Biochemist: The target is an IrrE N-terminal-like domain-containing protein from Actinomycetes.

Target sequence: MGDGPIKDMFELLHVAKGVDVISMKVPETEHGLSMCDPDSGRVVIAVATTPHPMRQRSSIAHELGHLLAGDLDQAEPLTPGERSPAEIRADAFARHLLLPLNAIRRRFVADRTSAKVSLTDLSDLVQEFEVSAHIAVTQLRTLKLIDTDTCSAWSTRSVANLATTFGWGSQYSALAADSSVPRAPQALMARAVEGYHRGVLGINELAAWYGRDPSELEAELGAPRPLAEIDDWDDDAPLFPDGELGDIPS

Starting minibinder: MKFRVESTFRDLYSVYVRLPGMRRPHRFLSRVSIADDGESDDAREAFAKRFIAFAARMFALLTWPFPS

Predicted starting complex, target first:
């Protein structure tokens, strides 16, 4: 992994790490999960769609940090009132992946002769590396290129405000549009369409995964087969009753 | 598709999924990260279960062997 900006987190994880990333529309933003099939070792990361592209990228990097640390199958004791060590490590991993310290050193330390890091410089980092202002000021503070008062003042700046202020608002708007659309690996979407044709997946679910209108999609794909019924499992264990988490309308 | 989500530890979950043609539930493991906004443990778990439930159908389809 070089010190340059990462252009596409989904592609990087797929190609370089063999990890599939899904973005999906959910009520809350700024969240992520990872899910593992312990039998096959297959892993997926899921994040919410969001108008905040830099936060989505951070969520993906954060979840990758958990996966590389082996956090899915190992619990750590929690100290009451404190963040877990696993969360601290995952946040640190995300910061360093997205904005490497060597990239900042090359930019500001070599022969920049006492020039103070400016708000314009902050905006340039945020734009180039596609990170939040919080990540950028944290990395600058780690290298002691800004003082603690500046760190506090700059940590409250939104990426949208920096983009508008420094003239890259249209680029930011394009990034926000991209992060607002559901995205899944091509292979998963192909299987979802096959599931629809076999009656395993309804049109409303498939349309949600594509971010499209269900009536338009049904017209394109043709009439659904009837949804398959689930055979009983384990005679002694009840399935989820209607209305519990995890029921999905047909 | 039906599924059950059980907390095994804070932010760690077992997800049991049954698809058409399966005789036994398949189990996945999940970790959920929620931005710290001061929410109670119960609220965090309720959101985590909803998020997992939504993602579980997608992940199960990736691993499901369609019937012949």
């Amino acid at each position: 992994m070089g010190d340059g900006p990462i252009k596409d987190m989904f592609e990087l994880l797929h190609v370089a790490k063999g990890v599939d990333v899904i973005s999906m529309k959910v009520p809350e933003t700024e969240h992520g999960l990872s899910m593992c099939d312990p039998d096959s070792g297959r892993v997926v990361i899921a994040v919410a769609t969001t108008p905040h592209p830099m936060r989505q990228r951070s969520s993906i990097a954060h979840e990758l940090g958990h996966l590389l640390a082996g956090d899915l199958d190992q619990a750590e004791p929690l100290t009451p009132g404190e963040r877990s060590p696993a969360e601290i490590r995952a946040d640190a991993f995300a910061r360093h992946l997205l904005l490497p310290l060597n990239a900042i050193r090359r930019r500001f330390v070599a022969d920049r002769t006492s020039a103070k890091v400016s708000l314009t410089d902050l905006s340039d980092l945020v734009q180039e590396f596609e990170v939040s202002a919080h990540i950028a000021v944290t990395q600058l503070r780690t290298l002691k290129l800004i003082d603690t008062d500046t760190c506090s003042a700059w940590s409250t700046r939104s990426v949208a405000n920096l983009a508008t202020t420094f003239g890259w608002g249209s680029q930011y708007s394009a990034l926000a549009a991209d992060s607002s659309v559901p995205r899944a690996p091509q292979a998963l979407m192909a299987r979802a369409v096959e599931g629809y044709h076999r009656g395993v997946l309804g049109i409303n679910e498939l349309a949600a995964w594509y971010g499209r209108d269900p009536s338009e999609l049904e017209a394109e794909l043709g009439a659904p087969r009837p949804l398959a019924e689930i055979d009983d499992w384990d005679d002694d264990a009840p399935l989820f009753p209607d209305g519990e988490l995890g029921d999905i309308p047909s | 598709m039906k599924f059950r989500v059980e907390s095994t530890f804070r932010d760690l979950y077992s997800v049991y999924v049954r698809l058409p043609g399966m005789r036994r539930p398949h189990r996945f493991l999940s970790r959920v990260s929620i931005a710290d906004d001061g929410e109670s443990d119960d609220a965090r778990e309720a959101f985590a279960k909803r998020f997992i439930a939504f993602a579980a159908r997608m992940f199960a389809l990736l691993t499901w062997p369609f019937p012949s």

Structural biologist: All structures and outcomes here are computed predictions, untested by experiment.

Biochemist: What's the effect of His26→Ala/Ser30→Phe in the binder?

Structural biologist: Strongly negative for predicted binding, so the start remains the baseline. Alanine loses His26's hydrogen bond to target Asp37 and its contact with Asp39. Phenylalanine lies against target Leu33 and Met35 but cannot make serine's hydrogen bond to the Ser34 backbone. Either replacement could be responsible.

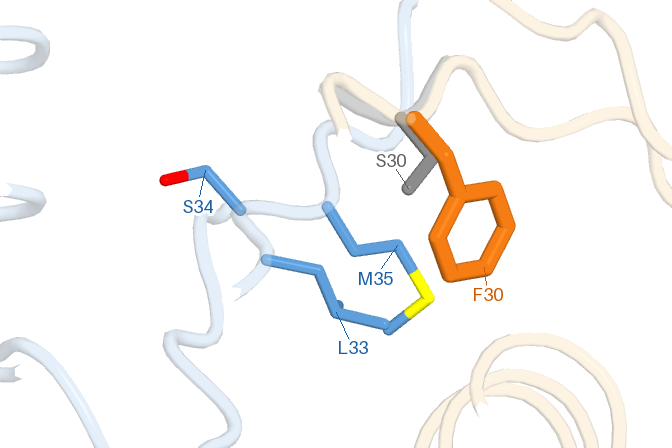
Ser30→Phe, with the old side chain gray, the new one orange, and target Leu33, Ser34 and Met35 blue. Dashes in these pictures mark polar contacts in a single prediction; the text counts only contacts that most of the models share.

Biochemist: What would you anticipate from Phe28→Gly?

Structural biologist: A decline in predicted binding. The ring rests against target Met35 and Asp37, whereas glycine only grazes Cys36 and Pro38. Binder Phe59 also loses target Arg42. Removing the ring probably leaves a gap, and glycine may loosen the strand.

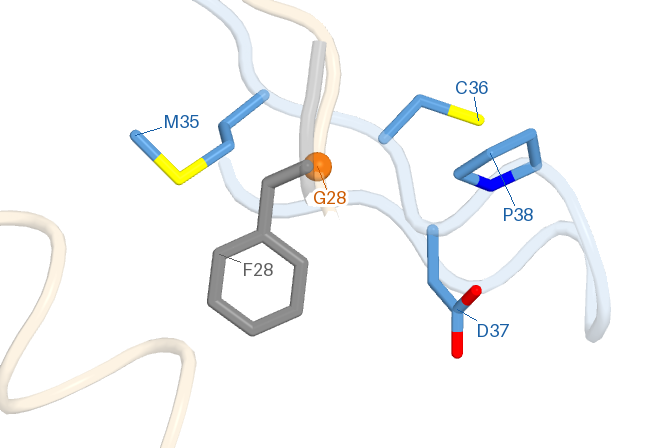
Phe28→Gly beside target Met35 through Pro38.

Biochemist: True or false: Asp36→Lys weakens binding.

Structural biologist: False; predicted binding barely shifts. The loop aspartate has no lasting target partner, while lysine forms a salt bridge with target Glu28. Competition from water may make that pairing worth little. The baseline keeps Asp36.

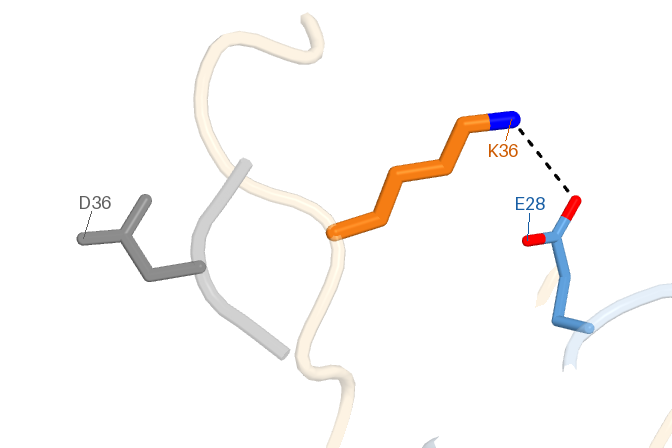
Asp36→Lys near target Glu28, with the old binder overlaid on the new pose.

Biochemist: Is the Phe47→Arg candidate a weaker or stronger partner?

Structural biologist: Stronger, by prediction, and it becomes the baseline. Phe47, on the binder's helix, touches target Glu28 and His31, while arginine holds no consistent contact in this candidate. The contacts don't explain the gain, though a positive charge may suit the nearby target glutamates.

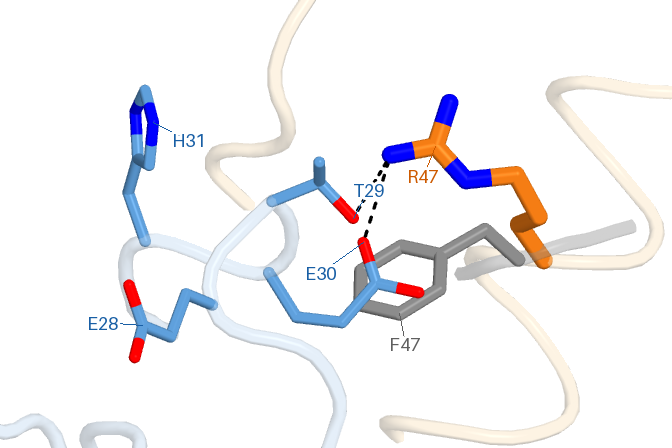
Phe47→Arg with target Glu28, Thr29, Glu30 and His31.

Biochemist: Say what Leu12→Lys does to the interaction.

Structural biologist: Nothing notable; the modelled interaction holds. Leucine contacts target Leu72 and Ala75. Lysine keeps Leu72, hydrogen-bonds to the target backbone at Asp71 and Gln74, and pairs with Glu76. Those bonds may only repay the cost of taking a charge out of water. Leu12 stays.

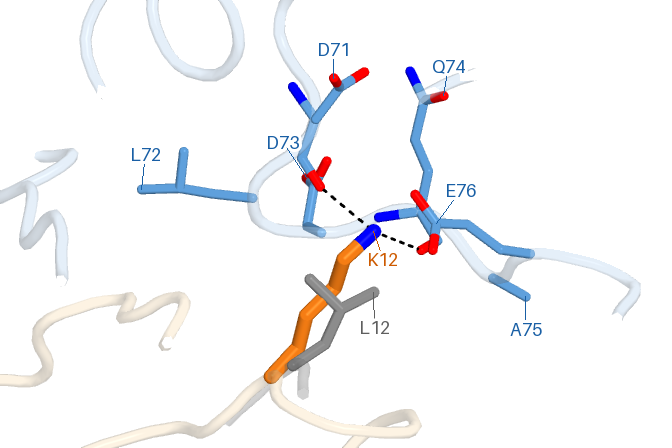
Leu12→Lys alongside target Asp71 through Glu76.

Biochemist: What's the effect of Pro67→Thr?

Structural biologist: Neutral, as computed, so proline remains. Its backbone hydrogen bond to target Arg198 gives way to a glancing contact, suggesting that this bond near the binder's end contributes little.

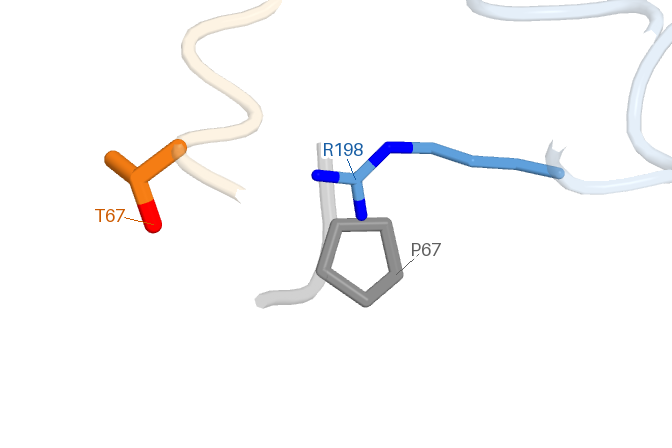
Pro67→Thr near target Arg198, with the old binder overlaid on the new pose.

Biochemist: What outcome would you expect from Ile52→Phe?

Structural biologist: A large decline in predicted binding. Isoleucine only brushes target Leu33 and Met35, while phenylalanine sits more fully against Leu33, so lost contact is no obvious explanation. The bulkier ring may disturb how the binder's helix settles against its own strands and the target.

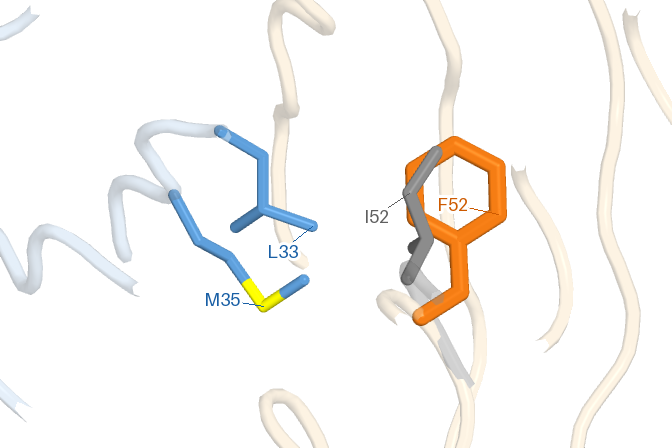
Ile52→Phe beside target Leu33 and Met35.

Biochemist: True or false: Arg4→Leu makes a weaker binder.

Structural biologist: False; computed binding hardly moves. Arginine has no regular target contact here, whereas leucine reaches target Phe240 and Leu245. These lie in the target's acidic tail, which may be too mobile to reward hydrophobic contact. The baseline is unchanged.

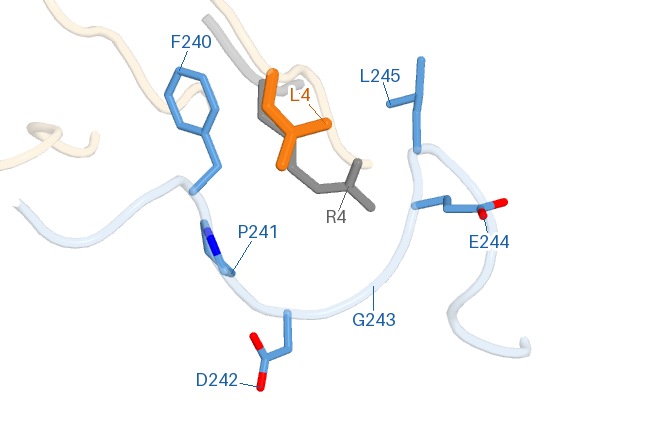
Arg4→Leu with target Phe240 through Leu245.

Biochemist: Does Trp64→Leu give a weaker or stronger partner?

Structural biologist: Stronger, the prediction suggests, and it joins Arg47 in the baseline. The backbone hydrogen bond to target Arg191 survives, while tryptophan's contact with Val200 disappears. That doesn't account for an improvement; perhaps the binder's loop accommodates leucine more easily.

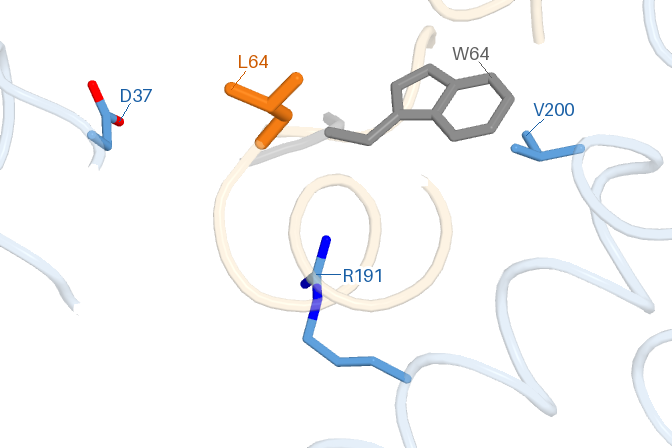
Trp64→Leu with target Asp37, Arg191 and Val200.

Biochemist: Tell me what Arg10→Glu/Ile52→Glu does to the interaction.

Structural biologist: It greatly loosens the predicted interaction. Glu10 touches target Leu78, where the baseline's arginine has no firm contact, and binder Arg31 loses its hydrogen bond to target His66. Glu52, like isoleucine, skims target Leu33 and Met35. A charge beside those hydrophobic residues is plausibly costly, but the pair prevents assigning blame.

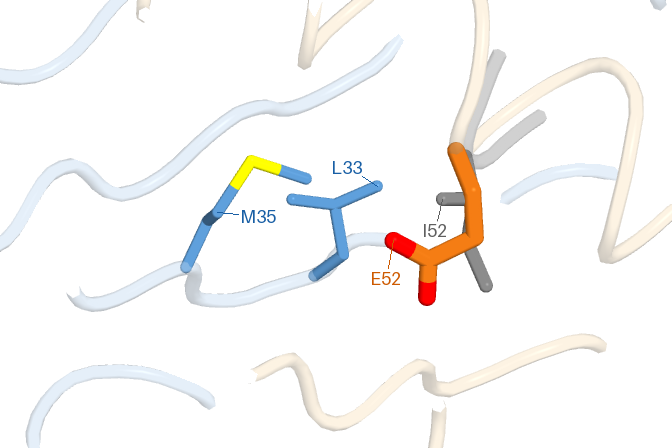
Ile52→Glu beside target Leu33 and Met35.

Biochemist: What's the effect of Phe3→Val/Phe54→Glu?

Structural biologist: Positive for predicted binding, and both enter the baseline. Valine gives up Phe3's contacts with target Leu245, Gly246 and Asp247. Glu54 keeps target Met24 but drops Val26 and Ile248. Meanwhile, binder Ser33 gains a backbone hydrogen bond with target His31. Shedding the rings may let the binder seat better, though neither replacement can be credited alone.

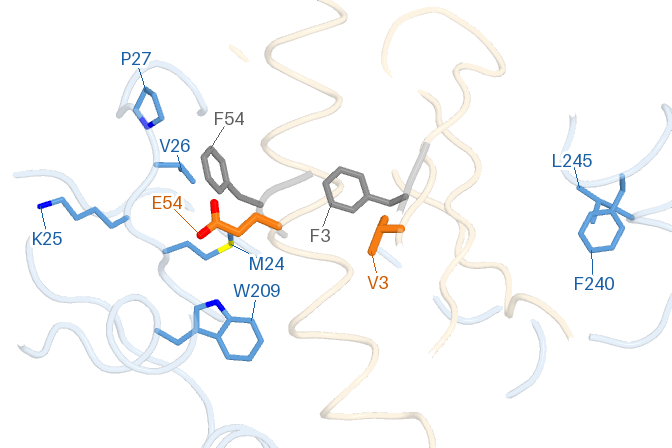
Phe3→Val/Phe54→Glu with target Met24 through Pro27, Trp209, Phe240 and Leu245.

Biochemist: What would you anticipate with Thr63→Val?

Structural biologist: Essentially no change in modelled binding, so threonine stays. These similarly shaped side chains both lean on target Arg42, which suggests the hydroxyl is dispensable.

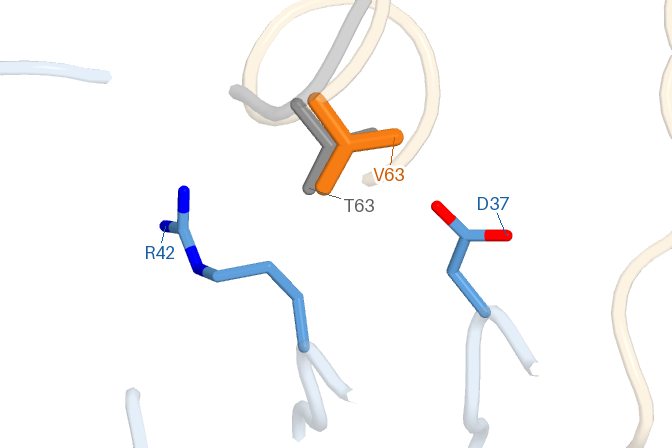
Thr63→Val near target Asp37 and Arg42.

Biochemist: True or false: Arg4→Met/Leu29→Val weakens binding.

Structural biologist: False; predicted binding is about level, and neither is kept. In this baseline Arg4 contacts target Trp233 and Leu239, while methionine merely grazes Phe240. Val29 preserves leucine's backbone hydrogen bond with target Cys36 and its contacts with Cys36 and Pro38, consistent with either side chain supporting the strand pairing.

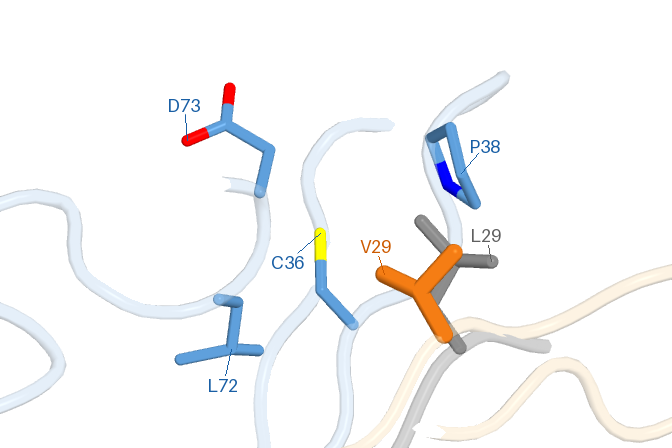
Leu29→Val with target Cys36, Pro38, Leu72 and Asp73.

Biochemist: Is the Arg31→Lys/Leu64→Phe candidate weaker or stronger?

Structural biologist: Apparently neither, in the prediction, so the baseline stands. Lysine loses arginine's hydrogen bonds to target His66 and the Asp71 backbone, but retains the Glu87 salt bridge and backbone pairing with Ser34. Phe64 keeps the backbone bond to target Arg191. The preserved interactions may be the important ones, unless the replacements offset each other.

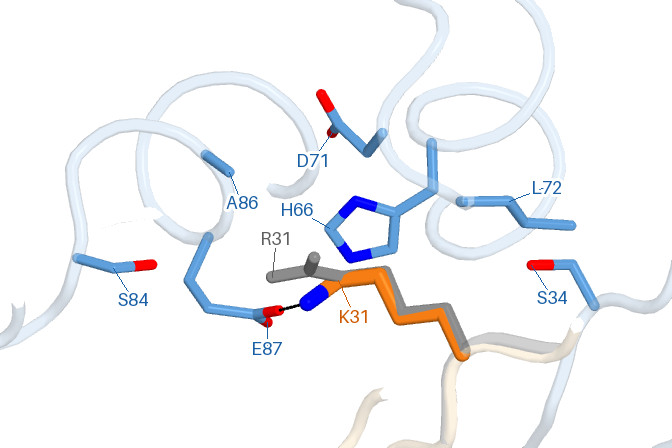
Arg31→Lys among target Ser34, His66, Asp71, Leu72 and Glu87.

Biochemist: Say what Arg24→Val does to the interaction.

Structural biologist: Little; the computed interaction holds, and arginine is retained. It has no stable target partner, and valine makes only faint contact with target Asp242, so this loop position seems peripheral.

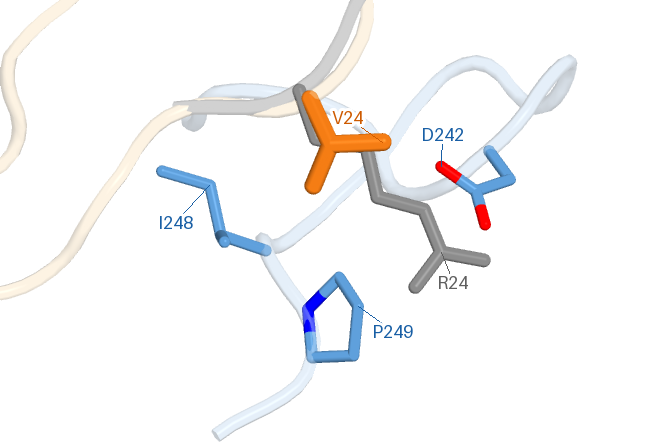
Arg24→Val near target Asp242, Ile248 and Pro249.

Biochemist: Which design comes out best overall?

Structural biologist: The one carrying Phe3→Val/Phe47→Arg/Phe54→Glu/Trp64→Leu. It is predicted to bind far better than the start, with a confidently modelled interface.

Its sequence: MKVRVESTFRDLYSVYVRLPGMRRPHRFLSRVSIADDGESDDAREARAKRFIAEAARMFALLTLPFPS

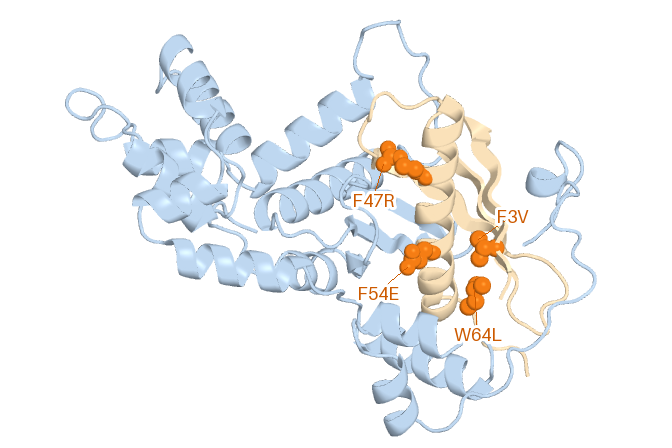
The final complex, with the target pale blue, the binder pale orange, and side chains that differ from the start as orange spheres.

Biochemist: What does this target want from a binder?

Structural biologist: The predictions favor a strand that pairs with the target's own, through backbone bonds from binder Leu29, Arg31 and Ser33 to target Cys36, Ser34, Gly32 and His31. Along it, they favor a ring at binder position 28, a positive charge at 31 facing target Glu87, and the hydrogen-bonding His26 and Ser30, though those two are only assessed together.

The binder's helix supplies a hydrophobic face. Phe51 and Ala55 cover target Met24 and Leu33, Phe59 meets target Met35 and Val44, and Met58, Leu61 and Leu62 gather around target Leu188 and Trp209. No candidate varies these, so their importance is inferred from contacts.

Around that core, the predictions favor leucine over tryptophan at binder position 64, Val3 with Glu54 over two phenylalanines, and arginine at 47, which in the final model hydrogen-bonds to target Thr29 and forms a salt bridge with Glu30. They favor keeping binder Ile52, avoiding a ring there and probably a charge, and they disfavor stripping side chains from the pairing strand. Extra salt bridges at the rim or contacts with the target's tail bring little predicted benefit by themselves.